Researcher: The target is a type II toxin-antitoxin system PemK/MazF family toxin from Bacillales.
Target sequence: MGLEVGDVYWFEVFYPSTNETERRPVLIYEIEGNNVILASFAAISSSEIEDFDGKYDKWKSPIFMWKEAGLSKESFVKSNCLAQVEESAFLDKDFMGSLTRSDFRNAKRKINEFLDSGDDSW
Starting binder, a 64-residue minibinder: MFKFKISKNMSFSELLYYILKYIKRHRLSKKDAKRLLREVKAQMGGDYDEELFEIVEDFISALQ

Structure prediction before any mutation:
């Protein structure tokens, strides 16, 4: 199974703030490396944006075409909840679908904004 | 045609969300969504990041 940027997978996500692991959809936003191939991903949540300027909500990017991503309802990429693992970690994971070009561009823009902000992940 | 007012306090993210949400909730055709975008561009007078409009155009292109 080939991993591609824009893909959405079910994955067991570790949350450092709560020290819990949850099975969540994740967006593959970058694949890089030459000797070891690394997949960078962002967590996806169905929690709505309540305050666009809020500490956490400002990092949410909507997925409007959620059916194409294999999601059951309108969802959001959490652009501050990023992690990186070896590509091989997805070999036994369930592929859900892919973001549309528009939804991915929006999410990637917000991820890049977060990375440039210097804020802590999670 | 559309009464779609832009608040000067809207961020890029708010504006993008509002535009795309409107298109989807009202089930606008590709033609009507393009017209809405032209009206939004006229209201903004070029004061916003071009990437906003590129993302909206990508969304419109994917409409049925």
């Amino acid at each position: 199974m080939g991993l591609e940027v824009g893909d959405v997978y079910w994955f067991e996500v570790f949350y450092p703030s709560t020290n819990e692991t949850e099975r969540r959809p994740v967006l593959i936003y970058e694949i890089e490396g030459n000797n070891v191939i690394l997949a960078s991903f962002a967590a996806i949540s169905s929690s709505e944006i309540e305050d666009f300027d809020g500490k956490y909500d400002k990092w949410k990017s909507p997925i409007f075409m959620w059916k194409e991503a294999g999601l059951s309802k309108e969802s959001f990429v959490k652009s501050n909840c990023l992690a990186q693992v070896e590509e091989s970690a997805f070999l036994d994971k369930d592929f859900m679908g892919s973001l549309t070009r528009s939804d991915f561009r929006n999410a990637k823009r917000k991820i890049n904004e977060f990375l440039d902000s210097g804020d802590d992940s999670w | 045609m559309f009464k779609f007012k832009i608040s000067k306090n809207m961020s890029f993210s708010e504006l993008l969300y509002y535009i795309l949400k409107y298109i989807k909730r009202h089930r606008l055709s590709k033609k009507d969504a393009k017209r809405l975008l032209r009206e939004v561009k006229a209201q903004m007078g070029g004061d916003y990041d071009e990437e906003l409009f590129e993302i909206v155009e990508d969304f419109i292109s994917a409409l049925q």
The structures, like every shift in binding discussed here, are computed predictions; none of it is a laboratory measurement.

Researcher: Any predicted binding benefit from combining F12V, E14D, Y17Q and E51R?

Modeller: None; the combination is a predicted liability. In the starting design, binder helix 1 places Phe12 on the target's Arg109, Glu14 on its Phe52, and Tyr17 across its Phe52, Pro62 and Phe64. Glu51, on helix 3, forms a salt bridge with Arg109. The model can't place this mutant reliably, so its new contacts are unknown. One plausible problem is E51R, which sets a positive charge near the target's positive Arg109. The starting design remains the best design so far.

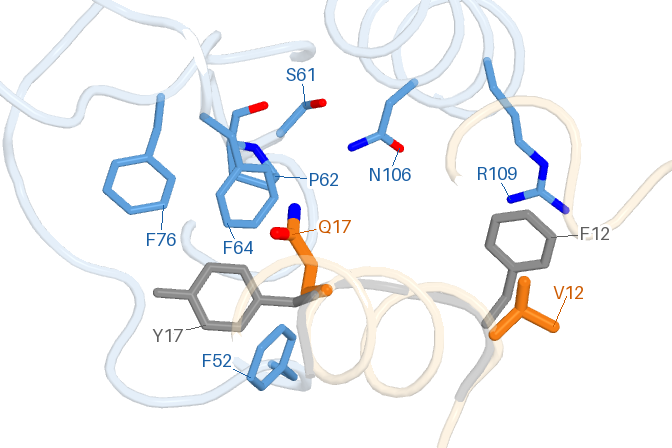
Y17Q and F12V, laid onto the earlier design's pose, with the old side chains gray, the new ones orange and target residues including Phe52, Phe64 and Arg109 blue. Dashes in these pictures mark polar contacts in a single prediction; the text counts only contacts that most of the models share.

Researcher: Claim: the mutant with F12W, S13Y, Y17F and D58E is a better binder than the best design so far. Agree or disagree?

Modeller: Disagree; it is predicted to bind worse. Ser13 on helix 1 hydrogen-bonds to the target's Lys110, and Asp58 on helix 3 forms salt bridges with its Arg101 and Arg105. Again there is no trustworthy pose to show what replaces them. Tyr13 is much bulkier than Ser, so crowding is possible, but four replacements arrive together and none can be singled out. The starting design still leads.

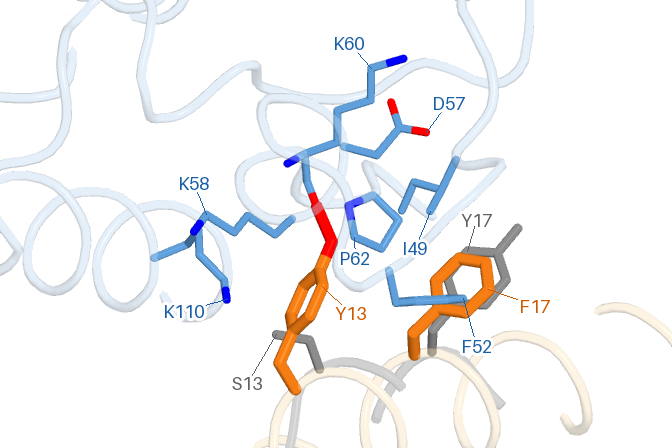
Y17F and S13Y, drawn with target residues including Phe52, Pro62 and Lys110.

Researcher: If F12Y and F59G are made together, would you call the result a stronger or weaker binder?

Modeller: Weaker, by prediction. Phe59 sits on helix 3 and covers the target's Phe64, Met65 and Ser102, while Phe12 rests on Arg109. The mutant's own interface isn't resolved with confidence. Gly has no side chain, so F59G probably gives up the nonpolar cover over Phe64 and Met65. How much F12Y adds to the loss is unclear. Neither replacement is kept.

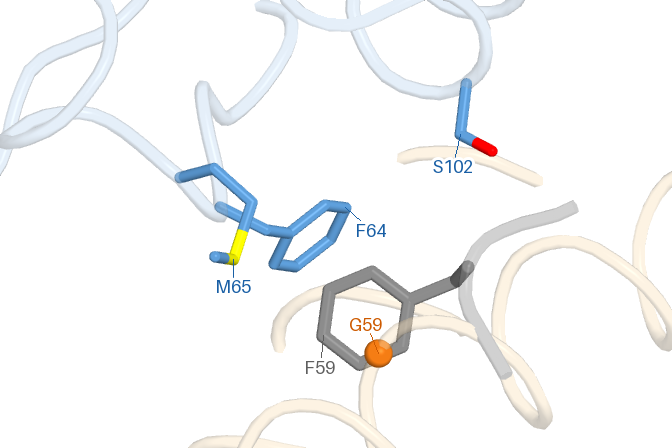
F59G, drawn with the target's Phe64, Met65 and Ser102.

Researcher: Is F12K plus L16P something I'd regret ordering, binding-wise?

Modeller: Probably; binding is predicted to get worse. Both positions are on helix 1, where Phe12 touches the target's Arg109 and Leu16 its Asn106. No dependable pose emerges for the mutant. Pro tends to disrupt a helix, so L16P may disturb the very segment that carries many of the contacts. F12K also brings a positive charge towards Arg109, and the two effects can't be separated. The best design so far is unchanged.

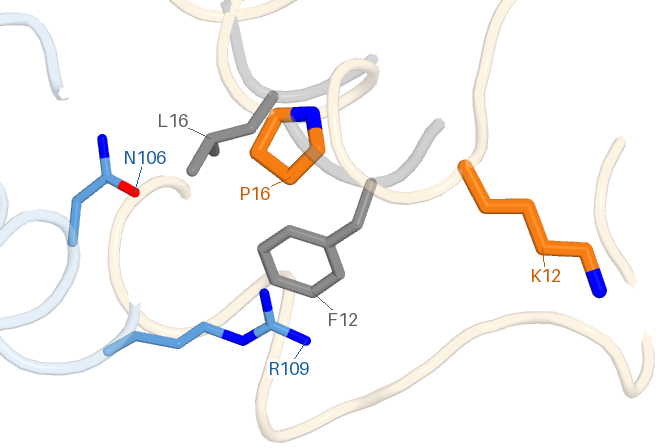
L16P and F12K, laid onto the earlier design's pose, with the target's Asn106 and Arg109.

Researcher: Would the mutant with E14K, L16A, Y17H and Q43E bind the target better or worse than the best design so far?

Modeller: Worse, according to the prediction. Three of these replacements fall on the helix 1 face that meets the target's Phe52, Pro62, Phe64 and Asn106. Gln43, on helix 2, has no lasting target contact to lose. The new arrangement can't be modelled confidently. Ala is smaller than Leu, so L16A could leave less contact at Asn106, though the group gives no separate verdict on it. All four are dropped.

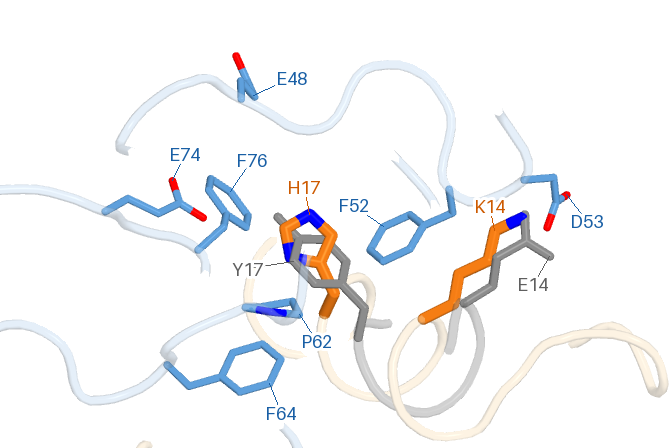
Y17H and E14K, drawn with target residues including Phe52, Pro62, Phe64 and Glu74.

Researcher: Any predicted binding benefit from S13T with L16V?

Modeller: No, the pair is a predicted liability, although both replacements look mild. In the best design so far, binder Ser13 hydrogen-bonds to the target's Lys110 and Leu16 sits against its Asn106. The mutant's pose is too uncertain to compare. Val is shorter than Leu and may reach Asn106 less well, but S13T could matter too. The design stays as it was.

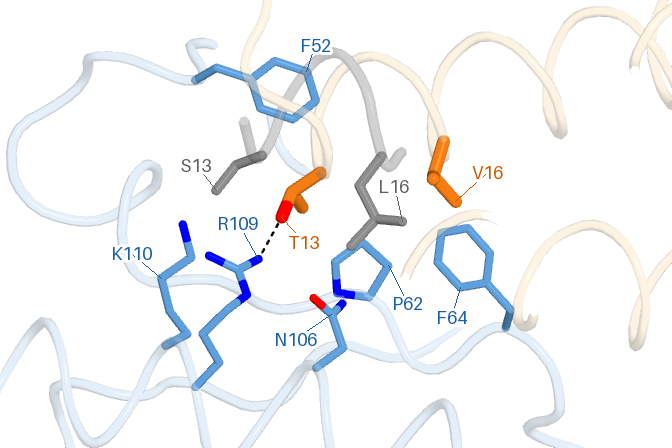
S13T and L16V, drawn with target residues including Asn106, Arg109 and Lys110.

Researcher: Claim: the mutant with K24E and E54V is a better binder than the best design so far. Agree or disagree?

Modeller: Disagree; the prediction is worse binding. Lys24, on helix 1, uses its side chain to hydrogen-bond to the backbone of the target's Phe64. Glu54, on helix 3, pairs with Arg105 in a salt bridge. What follows either replacement is not clear from the model. A negative charge at position 24 may suit the area around Phe64 poorly, but E54V is an equally open suspect. Neither is carried forward.

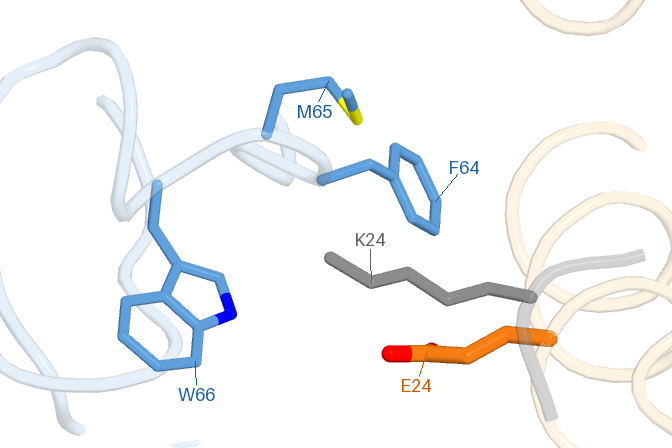
K24E, drawn with the target's Phe64, Met65 and Trp66.

Researcher: If Y17D, D49W, D58N and F59Y are made together, is the result a stronger or weaker binder?

Modeller: Weaker, the model predicts. Tyr17 lies on the target's Phe52, Pro62 and Phe64; Asp49, in a loop, salt-bridges Arg109; Asp58 salt-bridges Arg101 and Arg105; and Phe59 covers Phe64 and Met65. The mutant lacks a reliable pose. Y17D probably puts a charge where the target offers a largely nonpolar surface, but the other three replacements could share the blame. The starting design is still the best so far.

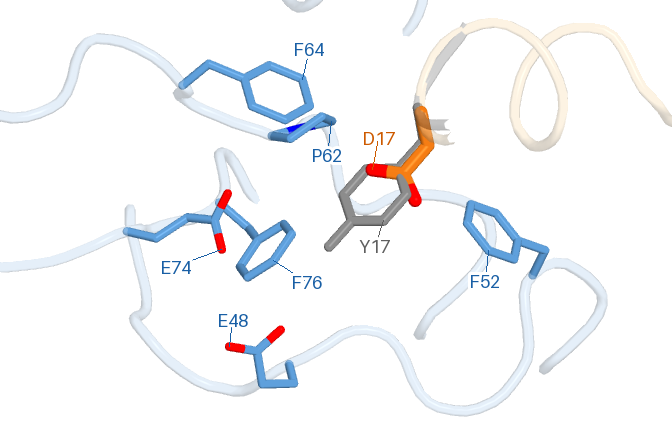
Y17D, laid onto the earlier design's pose, with target residues including Phe52, Pro62, Phe64 and Phe76.

Researcher: Is K24F with E51N something I'd regret ordering, binding-wise?

Modeller: No; binding is predicted to improve by a large margin. Phe24 gives up the Lys side chain's hydrogen bond and instead lies against the target's Phe64 and Met65. Asn51 loses Glu51's salt bridge with Arg109 and makes no steady contact. Elsewhere, Tyr17 reaches Phe76, while Phe12 and Leu16 lose their earlier contacts. The aromatic ring's nonpolar contact is a likely contributor, though the pair was tested together. Both replacements enter the best design so far.

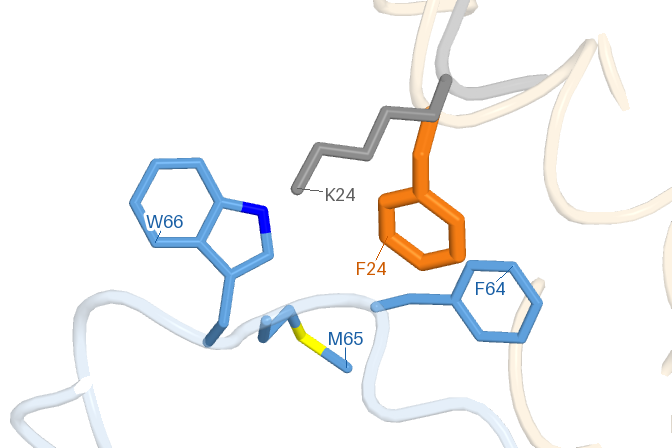
K24F, drawn with the target's Phe64, Met65 and Trp66.

Researcher: Would adding Y17F and D58E give better or worse binding than the best design so far?

Modeller: Far worse, by prediction. In that design, Tyr17 hydrogen-bonds to the target's Glu74 as well as covering Phe52, Pro62, Phe64 and Phe76. Asp58 holds Arg101 and Arg105 by salt bridges and hydrogen-bonds to Ser102. The mutant has no confident placement. Phe lacks Tyr's hydroxyl and so can't keep the Glu74 hydrogen bond, but whether that or D58E does the damage is unresolved. Both are left out.

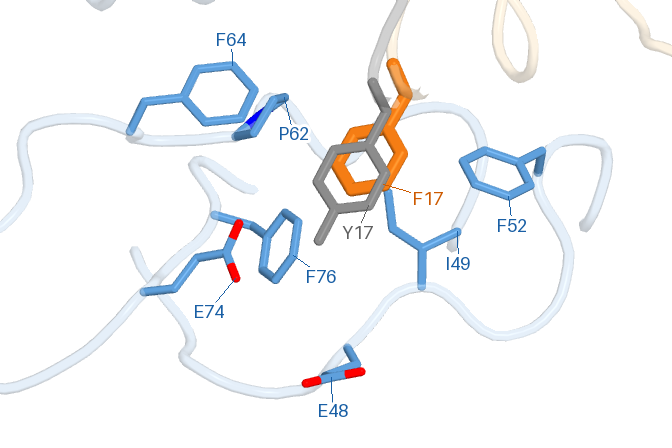
Y17F, drawn with target residues including Phe52, Phe64, Glu74 and Phe76.

Researcher: Any predicted binding benefit from S13D, E14K, Y17F and N51E together?

Modeller: Yes, a predicted benefit. Asp13 replaces Ser13's hydrogen bond with salt bridges to the target's Arg109 and Lys110, despite a like charge nearby at Glu113. Lys14 still covers Phe52. Phe17 keeps Phe52, Pro62 and Phe64 but loses Glu74 and Phe76, and Glu51 touches Arg109 only lightly. Asp13's negative charge between two positive residues is a sensible partial explanation, not an isolated one. All four replacements join the best design so far.

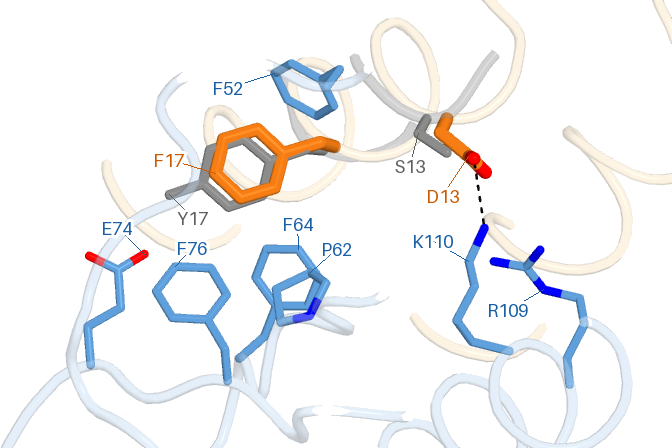
Y17F and S13D, drawn with target residues including Phe52, Phe64, Arg109 and Lys110.

Researcher: Claim: the mutant with F24Q, D58E and A62L is a better binder than the best design so far. Agree or disagree?

Modeller: Disagree; it is predicted to bind worse. Gln24 hydrogen-bonds to the backbone of the target's Phe64 but loses Met65. Glu58 keeps the Arg105 salt bridge, yet loses the one to Arg101 and the hydrogen bonds to Ser102. Leu62, on helix 3, adds Thr100 to Ala62's contact with Met65. With contacts both gained and lost, the picture doesn't settle the cause. Phe24, Asp58 and Ala62 stay.

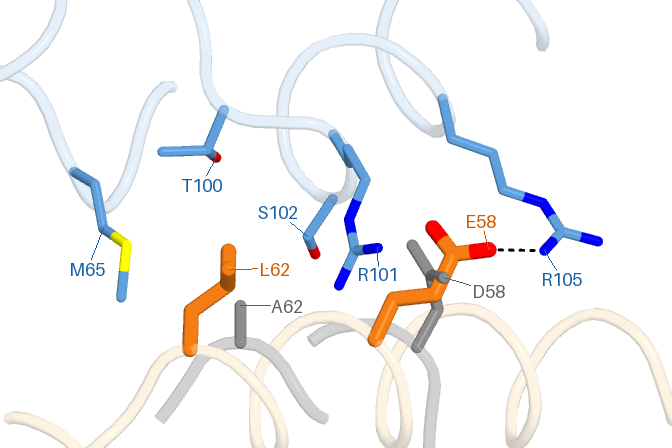
D58E and A62L, drawn with target residues including Met65, Thr100, Arg101 and Arg105.

Researcher: If L16Y, Y18L, K21R and F59R are made, is the result a stronger or weaker binder?

Modeller: Much weaker, by prediction. Tyr16 gains contact with the target's Pro62 and Asn106, Leu18 loses a slight touch on Phe52, and Arg21 keeps only light contacts with Phe64 and Glu74. Arg59 forms a salt bridge with Asp103 but gives up Phe59's contacts with Met65 and Asn106. Trading an aromatic side chain for a charged one there may cost more than the salt bridge returns, though the four come as a set. None is retained.

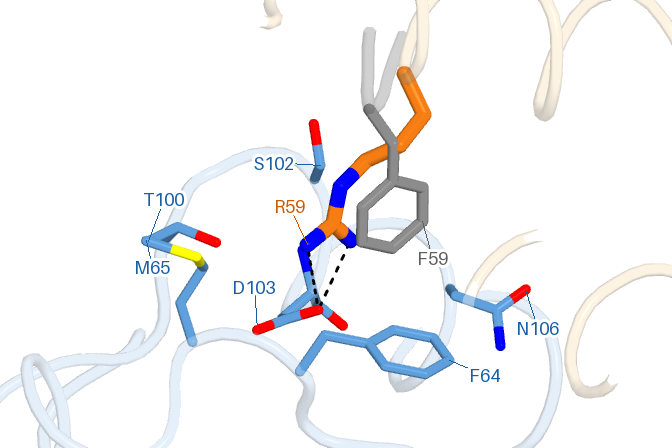
F59R, drawn with target residues including Phe64, Met65, Ser102 and Asp103.

Researcher: Is the mutant with M1Q, L20M and D58E something I'd regret ordering, binding-wise?

Modeller: Probably; predicted binding gets far worse. Residue 1 makes no steady contact before or after, and Met20 stays on the target's Phe64 just as Leu20 does. Glu58 keeps both salt bridges, to Arg101 and Arg105, but the hydrogen bonds to Ser102 disappear. Phe24 also loses Met65. These changes don't fully explain so large a drop. The best design so far keeps Met1, Leu20 and Asp58.

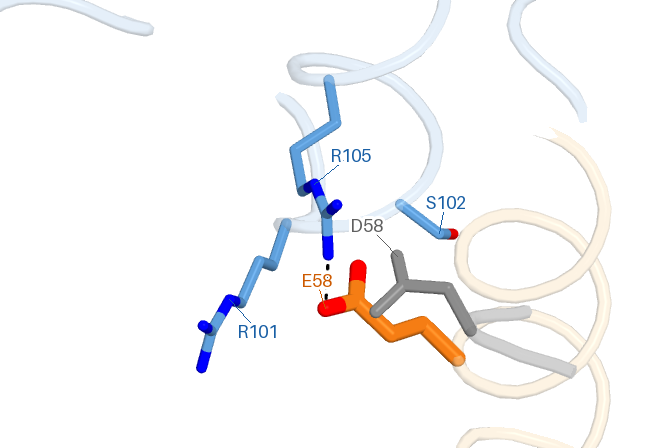
D58E, drawn with the target's Arg101, Ser102 and Arg105.

Researcher: Would the mutant with M1Q, L20M and F24Q bind better or worse than the best design so far?

Modeller: Better, the model predicts. Met20 remains on the target's Phe64. Gln24 trades Phe24's contact with Met65 for a side-chain hydrogen bond to Phe64's backbone. Phe12 and Leu16 regain Arg109 and Asn106, while Asp58 loses its hydrogen bonds to Ser102. Gln is polar but uncharged, which may let it serve both needs at Phe64; the contacts don't prove it. All three replacements are carried forward.

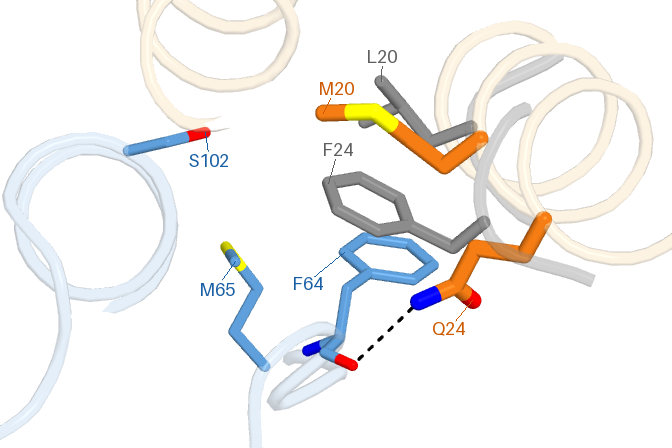
F24Q and L20M, drawn with the target's Phe64, Met65 and Ser102.

Researcher: Any predicted binding benefit from L36A, E54I, D58E and A62L?

Modeller: Yes, binding is predicted to improve. Position 36, on helix 2, has no steady target contact either way. Ile54 swaps Glu54's salt bridge with the target's Arg105 for nonpolar contact, while Glu58 keeps a salt bridge to Arg105 but not to Arg101. Leu62 covers Met65 and Thr100. Its larger nonpolar side chain may help in this setting, although D58E and A62L also appear in a mutant predicted to be worse. All four replacements are kept.

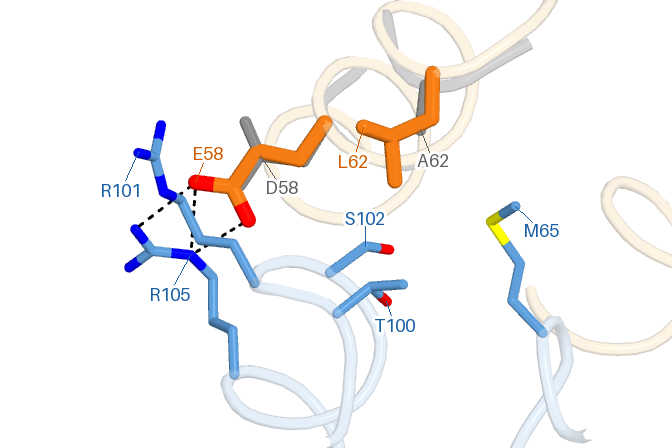
D58E and A62L, drawn with target residues including Met65, Thr100, Ser102 and Arg105.

Researcher: Which design comes out on top overall?

Modeller: This last mutant does, and it is predicted to bind far better than the starting design.
Best design overall: QFKFKISKNMSFDKLLFYIMKYIQRHRLSKKDAKRALREVKAQMGGDYDEELFIIVEEFISLLQ

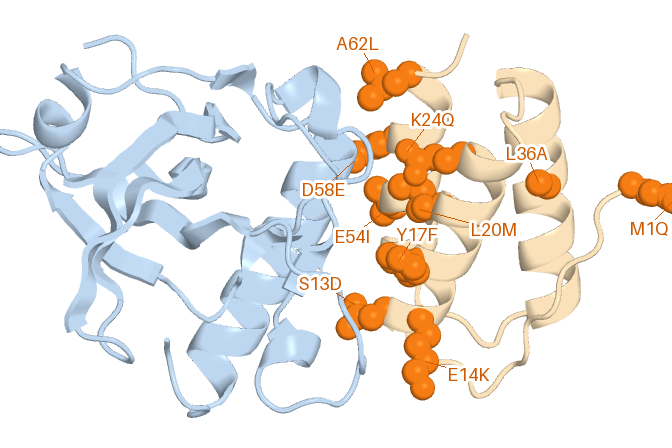
The whole complex, with the target pale blue, the binder pale orange and the side chains that differ from the start shown as orange spheres.

Researcher: So what does this target want from a binder?

Modeller: The predictions favor two helices with different jobs. On helix 1, position 17 favors an aromatic side chain over the target's Phe52, Pro62 and Phe64. Both Tyr and Phe appear in leading designs, while Gln, His and Asp appear only in losing groups. Position 20 wants a nonpolar side chain on Phe64, and position 13 favors Asp facing Arg109 and Lys110. Phe12 and Leu16 are best left alone, since every group that changes them is predicted to be worse. Position 24 accepts Phe or Gln, depending on its companions, whereas Glu is a poor bet.

On helix 3, keep Phe59 over Phe64 and Met65; Gly, Tyr and Arg all sit in losing groups. Keep an acid at position 58 for the target's arginines, but treat Asp versus Glu as dependent on context: Glu joins four losing groups before one winning one. Ile54 and Leu62 are favored in the final combination, not proven alone. Ile55, never varied, contacts Ser102, Arg105 and Asn106. Avoid a positive charge at position 51, near Arg109, and a helix-breaking Pro at position 16. Most of these replacements were tested in groups, so each lesson is a predicted preference rather than a rule.